Researcher: The target is a PfkB family carbohydrate kinase from Alistipes.

Target sequence: TDVVCFGSLAQRSAASHATVVRFLDGVIRRERRTLRVFDVNLRQDFFSREVLEESMARCNILKISDEEAPRVAGCLTGCPDADAGGLCRELLDRRENLEMVILTEGAEGSRVFTRNRISAYVIPRGNRVRPVDTVGAGDSFTAAFCAMLAAGHDIWPAQAFASKVAAFVCSCAGATPEYPAAAKTEFLEAL

Starting minibinder: GPKKIKMIPITPGDENEPLQVEIEGGSKEDEKIANKAIDALKKDPNDEEARETLEKLKESLKQ

Computed backbone of the complex, before any changes:
């Protein structure tokens, strides 16, 4: 199963937004199943209601962090204080194309929503990794989770694995530290 | 369909293990109850009321 991950990074201008939309429409028309992952990633402060709605219409997996949830809710519903879990369910209910919403919750864990399931991974306060650097941990979670899904694993083992990968990344210095090849292989080979 | 399973992997005396909770099926109200309990477990993984709520929900969802 192929995976395409996209976010707000390449959608800063009207022209680049149109290019991303055209590309995704082409991917959707392919006969081969492709996981289309929209990672909202508001760290770059580029988004509009239009970009969010058109991106969400073209993904089957949506990833939002708990830090981003109020801005997403505010933009789409006008209620930035809406419950994050309720937002995730509402997004799924409104969009037939959307199969899954991933809500990352930092050191507290994550929740994965599908149309009939919630899977929550809750990290006890004593086991929460004291971060050296949290940059890149969310990206690593998403990459590891989606790789597990693409390999045919269910949500439960994919979520647990991705949580362990993110914790490992969080304990390393730098945004994209030079991970030992053995460390990355170790996580993937444990599958 | 798959059976509804809540997994709260707490061993007596080991409160530091991660909790993984799964709920499948149910009404939208069941899900609101579940999300509220999960929010409470985020704040305190040993919140007994939240755990009891999830166990009660698990029982009501069994075939």
């Amino acid at each position: 199963t192929d995976v395409v991950c996209f976010g707000s990074l390449a959608q800063r201008s009207a022209a680049s937004h149109a290019t991303v939309v055209r590309f995704l429409d082409g991917v959707i028309r392919r006969e081969r199943r492709t996981l289309r992952v929209f990672d909202v990633n508001l760290r770059q402060d580029f988004f509009s209601r239009e970009v969010l709605e058109e991106s969400m219409a073209r993904c089957n997996i949506l990833k939002i962090s708990d830090e981003e949830a109020p801005r997403v809710a505010g933009c789409l519903t006008g209620c930035p204080d809406a419950d994050a879990g309720g937002l995730c369910r509402e997004l799924l209910d409104r969009r037939e194309n959307l199969e899954m919403v991933i809500l990352t919750e930092g050191a507290e864990g994550s929740r994965v929503f599908t149309r009939n399931r919630i899977s929550a991974y809750v990290i006890p306060r004593g086991n929460r990794v004291r971060p050296v650097d949290t940059v890149g941990a969310g990206d690593s979670f998403t990459a590891a989770f989606c790789a597990m899904l693409a390999a045919g694993h269910d949500i439960w083992p994919a979520q647990a694995f991705a949580s362990k990968v993110a914790a490992f990344v969080c304990s390393c210095a730098g945004a994209t530290p030079e991970y030992p090849a053995a460390a990355k292989t170790e996580f993937l080979e444990a599958l | 369909g798959p059976k509804k399973i809540k997994m709260i992997p707490i061993t007596p005396g080991d409160e530091n293990e991660p909790l993984q909770v799964e709920i499948e099926g149910g009404s939208k109200e069941d899900e609101k109850i579940a999300n509220k309990a999960i929010d409470a477990l985020k704040k305190d993984p040993n919140d007994e009321e939240a755990r009891e709520t999830l166990e009660k929900l698990k029982e009501s969802l069994k075939q």

Modeller: All structures and binding changes here are computational predictions, not observations.

Researcher: Binder E15 grazes target P124, L19 pairs backbones with target V122 and packs against it, and K28 forms a salt bridge with target D93. With E15→Q, L19→K and K28→H, would binding suffer?

Modeller: Yes, it is predicted to suffer. Q15 still only grazes, and H28 hydrogen-bonds to D93 and rests on target R89. K19 keeps the backbone pairing but loses the packing, which may be part of the cost. The starting design remains our template.

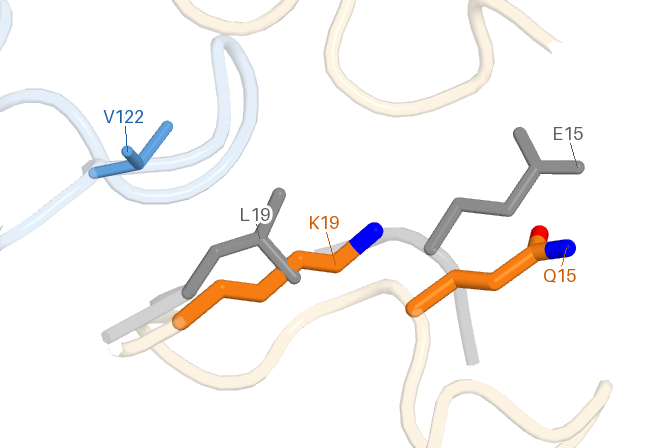
Binder substitutions L19→K and E15→Q with target V122, showing old side chains in gray, new ones in orange and target residues in blue. Dashes in these pictures mark polar contacts in a single prediction; the text follows the consensus of the predictions, so the two can differ.

Researcher: On the binder's first helix, D39 bridges to target R111 near the acidic D83 and E105, while K43 hydrogen-bonds through backbone to target R125. Describe the consequence of D39→Y with K43→D.

Modeller: Decline, as modelled. D43 gains a salt bridge with R125, but Y39 finds no stable partner and binder I38 slips off R111. Losing the attraction to R111 may outweigh relief from the neighbouring acids.

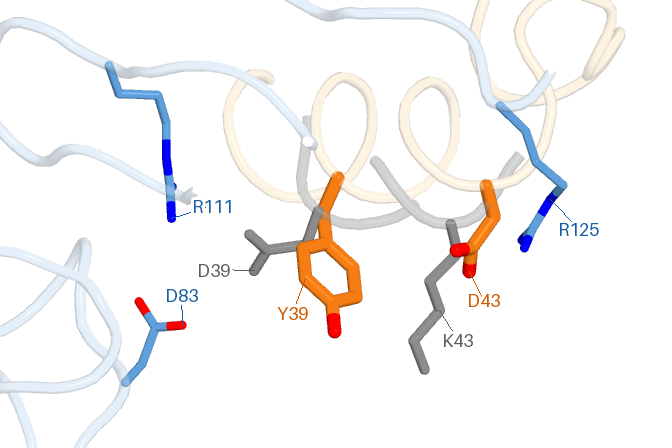
D39→Y and K43→D with target D83, R111 and R125.

Researcher: I23, in the binder's second strand, pairs backbones with target I118, and helical L41 brushes target V122. Could I23→L with L41→N give a tighter hold?

Modeller: No, a looser hold is predicted. L23 keeps the pairing and adds packing on I118, while N41 still brushes V122. Binder E31 loses its packing on target R89. Possibly a polar residue at 41 supports the fold poorly.

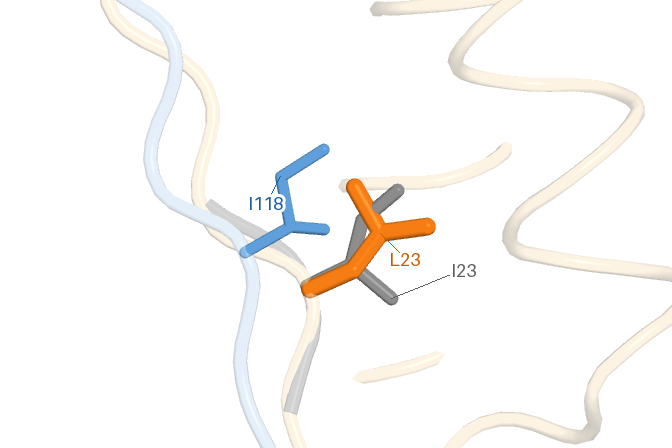
I23→L with target I118.

Researcher: Binder loop residue G25 shares a backbone hydrogen bond with target N116, and helical I38 lies against target R111 and A120. Is G25→Q with I38→W an upgrade or a downgrade?

Modeller: A predicted downgrade. Q25 keeps the bond and packs on N116, which binder E24 stops doing, and W38 additionally reaches target I118. The added contacts don't explain the decline, though bulk may strain either site.

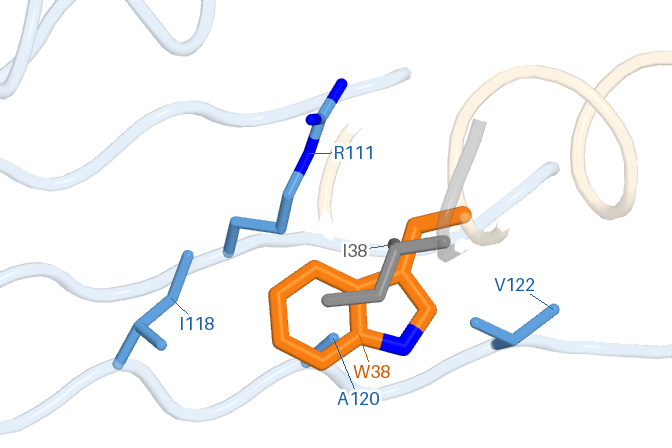
I38→W with target R111, I118, A120 and V122.

Researcher: Binder L19 packs on target V122, L41 skims it, and E24 rests on target N116. Is complex formation favoured or disfavoured by L19→V, E24→T and L41→T?

Modeller: Disfavoured, in the model. V19 retains the backbone pairing but no longer packs on V122, T24 hardly reaches N116, and T41 remains marginal. The shorter side chains probably leave the interface less filled.

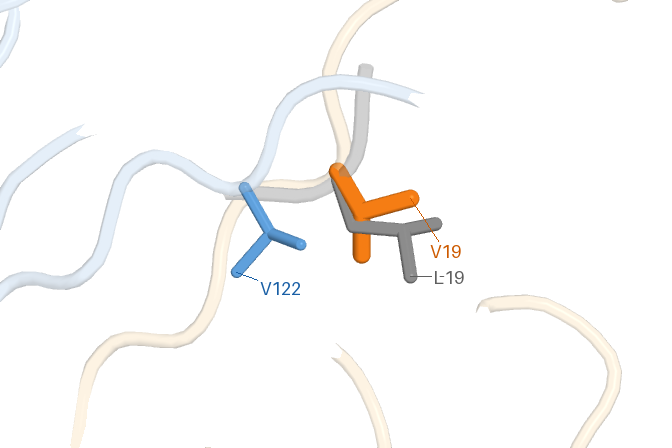
L19→V with target V122.

Researcher: Binder E22 packs and forms a salt bridge with target R117, K28 bridges to target D93, and L41 just reaches target V122. Characterise the outcome of E22→D, K28→A and L41→F.

Modeller: Improved binding is predicted, making this the template. D22 keeps the salt bridge and packs on target W156, despite lying near the acidic D154. F41 packs on V122, while A28 gives up the D93 bridge. Binder K6 and I8 also settle on W156, and E31 on target F113. Better coverage of these nonpolar surfaces may explain the gain, but no single substitution can take the credit.

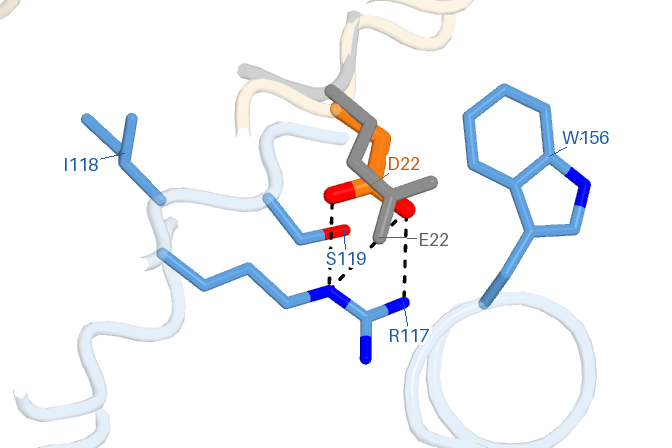
E22→D with target R117, I118, S119 and W156.

Researcher: Binder loop residue N16 now grazes target P124 and N127, while I23 pairs and packs with target I118. Would N16→D with I23→T harm binding?

Modeller: Yes, harm is expected. D16 makes a backbone hydrogen bond to N127, and T23 adds a bond to the backbone of I118. However, the binder shifts, its K6 and I8 leave target W156, and G25 unpairs from target N116. Those losses seem to outweigh the new bonds.

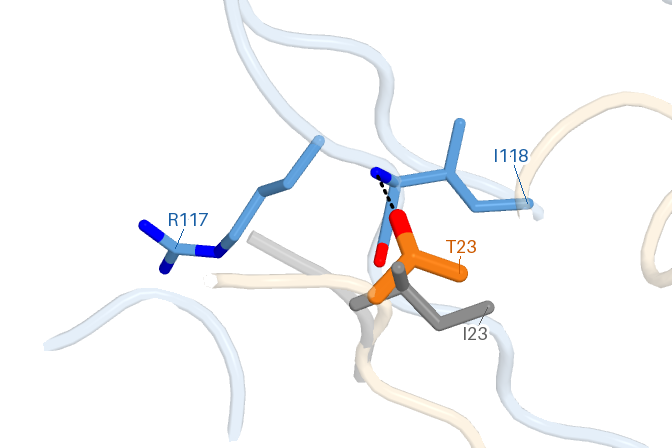
I23→T with target R117 and I118.

Researcher: Binder E24 lies on target R117, next to G25 and its backbone bond to target N116. What is the verdict on E24→I with G25→L?

Modeller: A steep predicted decline. I24 makes only glancing contact, although L25 keeps the bond and packs on target N116, R117 and I118. This loop may need glycine's backbone freedom, or an acid may be preferable near the arginine.

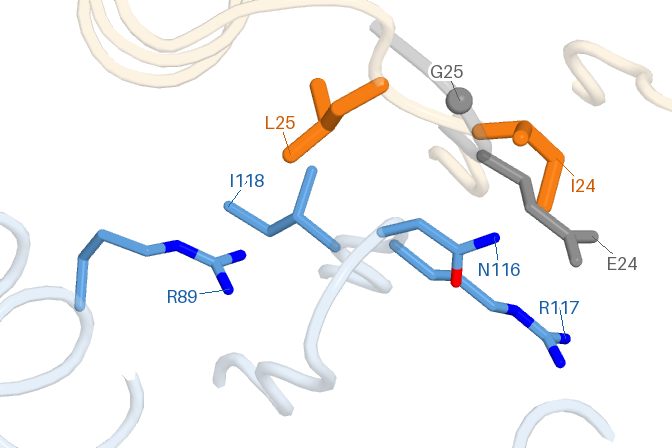
G25→L and E24→I with target R89, N116, R117 and I118.

Researcher: Binder I8 rests on target W156. Helical E31 bridges to target R89 and packs on F113 and I118. Could I8→V with E31→L tighten the grip?

Modeller: No, the computed grip loosens. V8 still meets W156, and L31 packs on target N116 and I118, but the salt bridge and F113 contact are gone. Glutamate probably suits this spot because it offers both a carbon stem for packing and a charged tip.

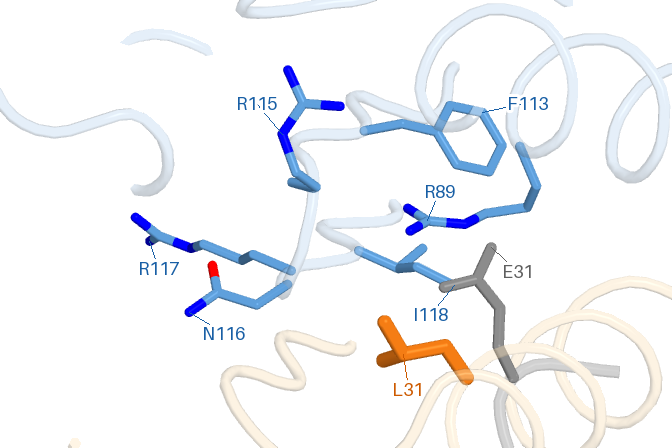
E31→L with target R89, F113, R115, N116, R117 and I118.

Researcher: Binder V21 pairs backbones with target A120, while D22 engages target R117 and W156. Upgrade or downgrade for V21→A with D22→S?

Modeller: A large predicted downgrade. A21 preserves the pairing, but S22 loses both the salt bridge and the packing, and binder K6 and I8 leave W156. The acid likely anchors this region, though alanine may also weaken the strand.

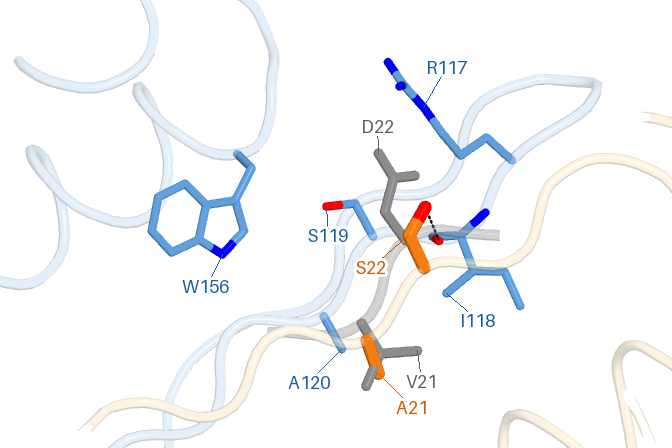
V21→A and D22→S with target R117, I118, S119, A120 and W156.

Researcher: Binder L19 pairs and packs with target V122, F41 packs there too, and K43 has its backbone bond to target R125. Do L19→P, F41→Y and K43→P favour the complex?

Modeller: They strongly disfavour it in the prediction, which finds no reliable bound arrangement. Proline lacks the amide hydrogen used in strand pairing and tends to disrupt helices, so either proline could be responsible.

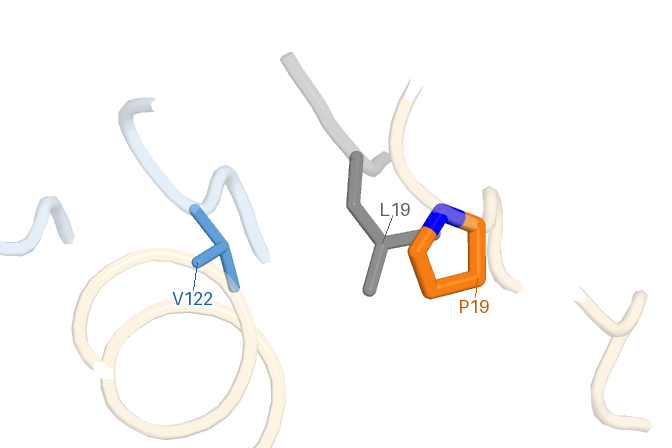
L19→P with target V122, with the variant laid onto the template's pose.

Researcher: On the binder helix, A34 has no lasting target contact and F41 packs on target V122. How do A34→L and F41→L turn out?

Modeller: Predicted binding improves, and this becomes the template. L34 packs on target I118, while L41, the original residue again, makes a backbone hydrogen bond to target R128. Binder Q20 also bonds to the backbone of target W156. Leucine at 34 plausibly fills a gap beside a hydrophobic side chain, although its effect isn't separated from the reversion.

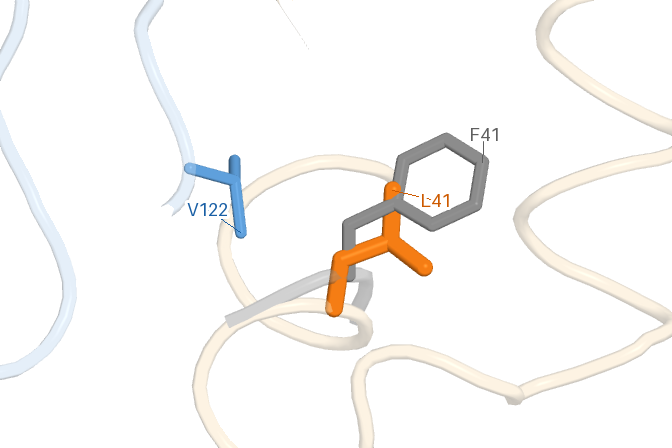
F41→L with target V122.

Researcher: Besides that bond, binder Q20 packs on target Y121 and W156. I38 covers target R111, A120 and V122, and D39 bridges to R111. Would binding suffer with Q20→M, I38→W and D39→W?

Modeller: Yes, severely, according to the model, which cannot place the binder with confidence. Adjacent tryptophans may overcrowd the helix face, and they remove the charge that paired with R111.

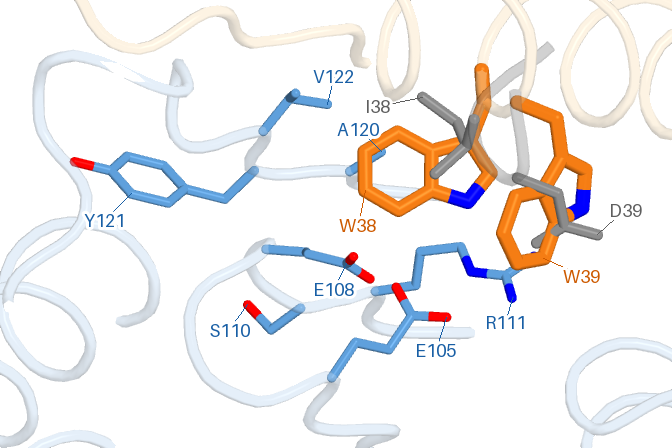
I38→W and D39→W with target E105, E108, S110, R111, A120, Y121 and V122.

Researcher: Binder Q20 sits on target Y121 and W156, and I23 pairs with target I118. What follows from Q20→M with I23→F?

Modeller: Decline, by prediction. M20 keeps the aromatic contacts but cannot make glutamine's hydrogen bond. F23 retains only the pairing, and binder E31 and I38 lose contact with target F113 and V122 respectively. The larger ring may disturb how the helix sits.

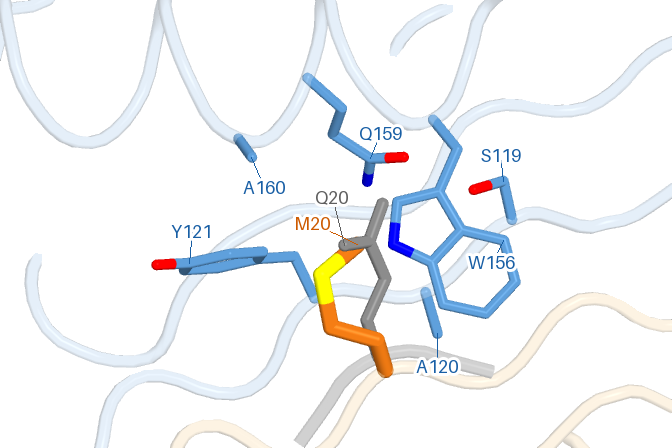
Q20→M with target S119, A120, Y121, W156, Q159 and A160.

Researcher: Binder E24 now only skims target N116 and R117, and K43 skims target R125. Could E24→V with K43→Q strengthen the hold?

Modeller: No, a much weaker hold is predicted. V24 packs on R117 and Q43 stays peripheral, while binder I8, L19 and D22 lose packing on target W156, V122 and R117 respectively. The local contacts don't explain so large an effect.

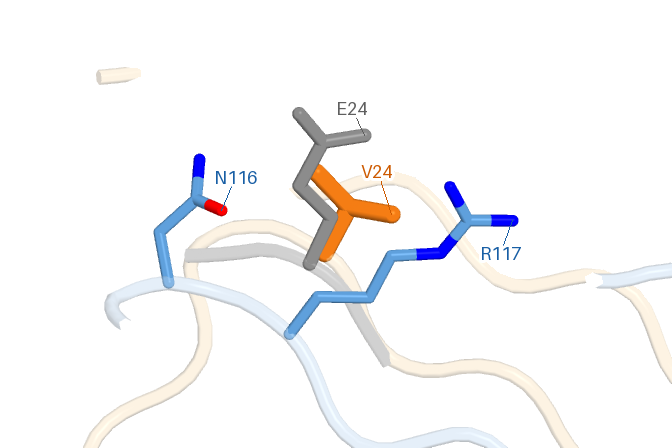
E24→V with target N116 and R117.

Researcher: Binder I23 pairs with target I118, E31 engages target R89, F113 and I118, and I38 covers target R111, A120 and V122. Are I23→L, E31→A and I38→A an upgrade or a downgrade?

Modeller: A major predicted downgrade, with no dependable bound position. The alanines remove a salt bridge and much of the helix's packing surface, which probably leaves it poorly anchored.

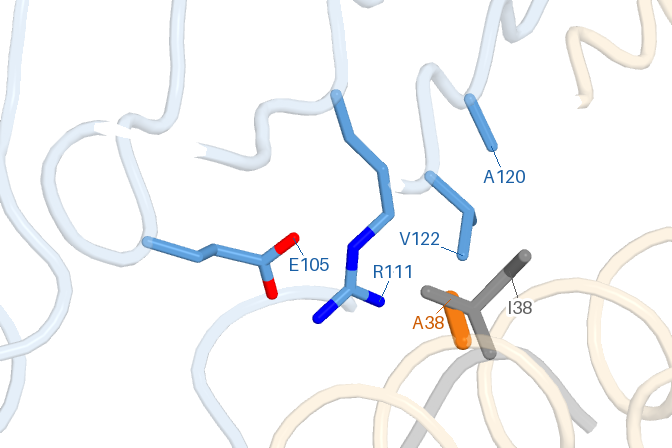
I38→A with target E105, R111, A120 and V122.

Researcher: Which design comes out best, and what does this target want?

Modeller: The template carrying E22→D, K28→A and A34→L, with L41 restored. It is predicted to bind far better than the start, with a confidently modelled interface.

Best design: GPKKIKMIPITPGDENEPLQVDIEGGSAEDEKILNKAIDALKKDPNDEEARETLEKLKESLKQ

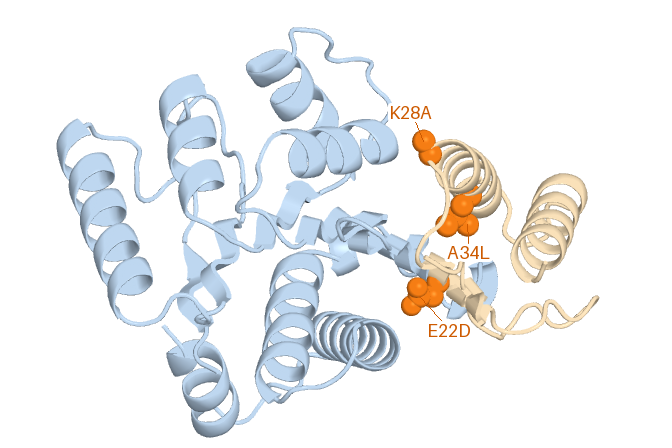
The whole final complex, with the target pale blue, the binder pale orange and side chains that differ from the start as orange spheres.

Modeller: The predictions favour a binder whose residues 19, 21, 23 and 25 pair backbones with target V122, A120, I118 and N116. Along that stretch they prefer leucine at 19 for packing, glutamine at 20 against target Y121 and W156, aspartate at 22 for target R117, and the original V21, I23, E24 and G25. Binder K6 and I8 help cover W156.

On the binder helix, they favour medium-sized hydrophobic residues at 34, 38 and 41, acids at 31 and 39 facing target R89 and R111, and lysine at 42 facing target D66 and E105. The salt bridge from binder position 28 appears dispensable.

They argue against prolines in the pairing strand or helix, large aromatics or alanine at 38, losing the acids at 22, 24, 31 or 39, and adding bulk at 25. Since the substitutions were all assessed in groups, each individual preference remains an inference.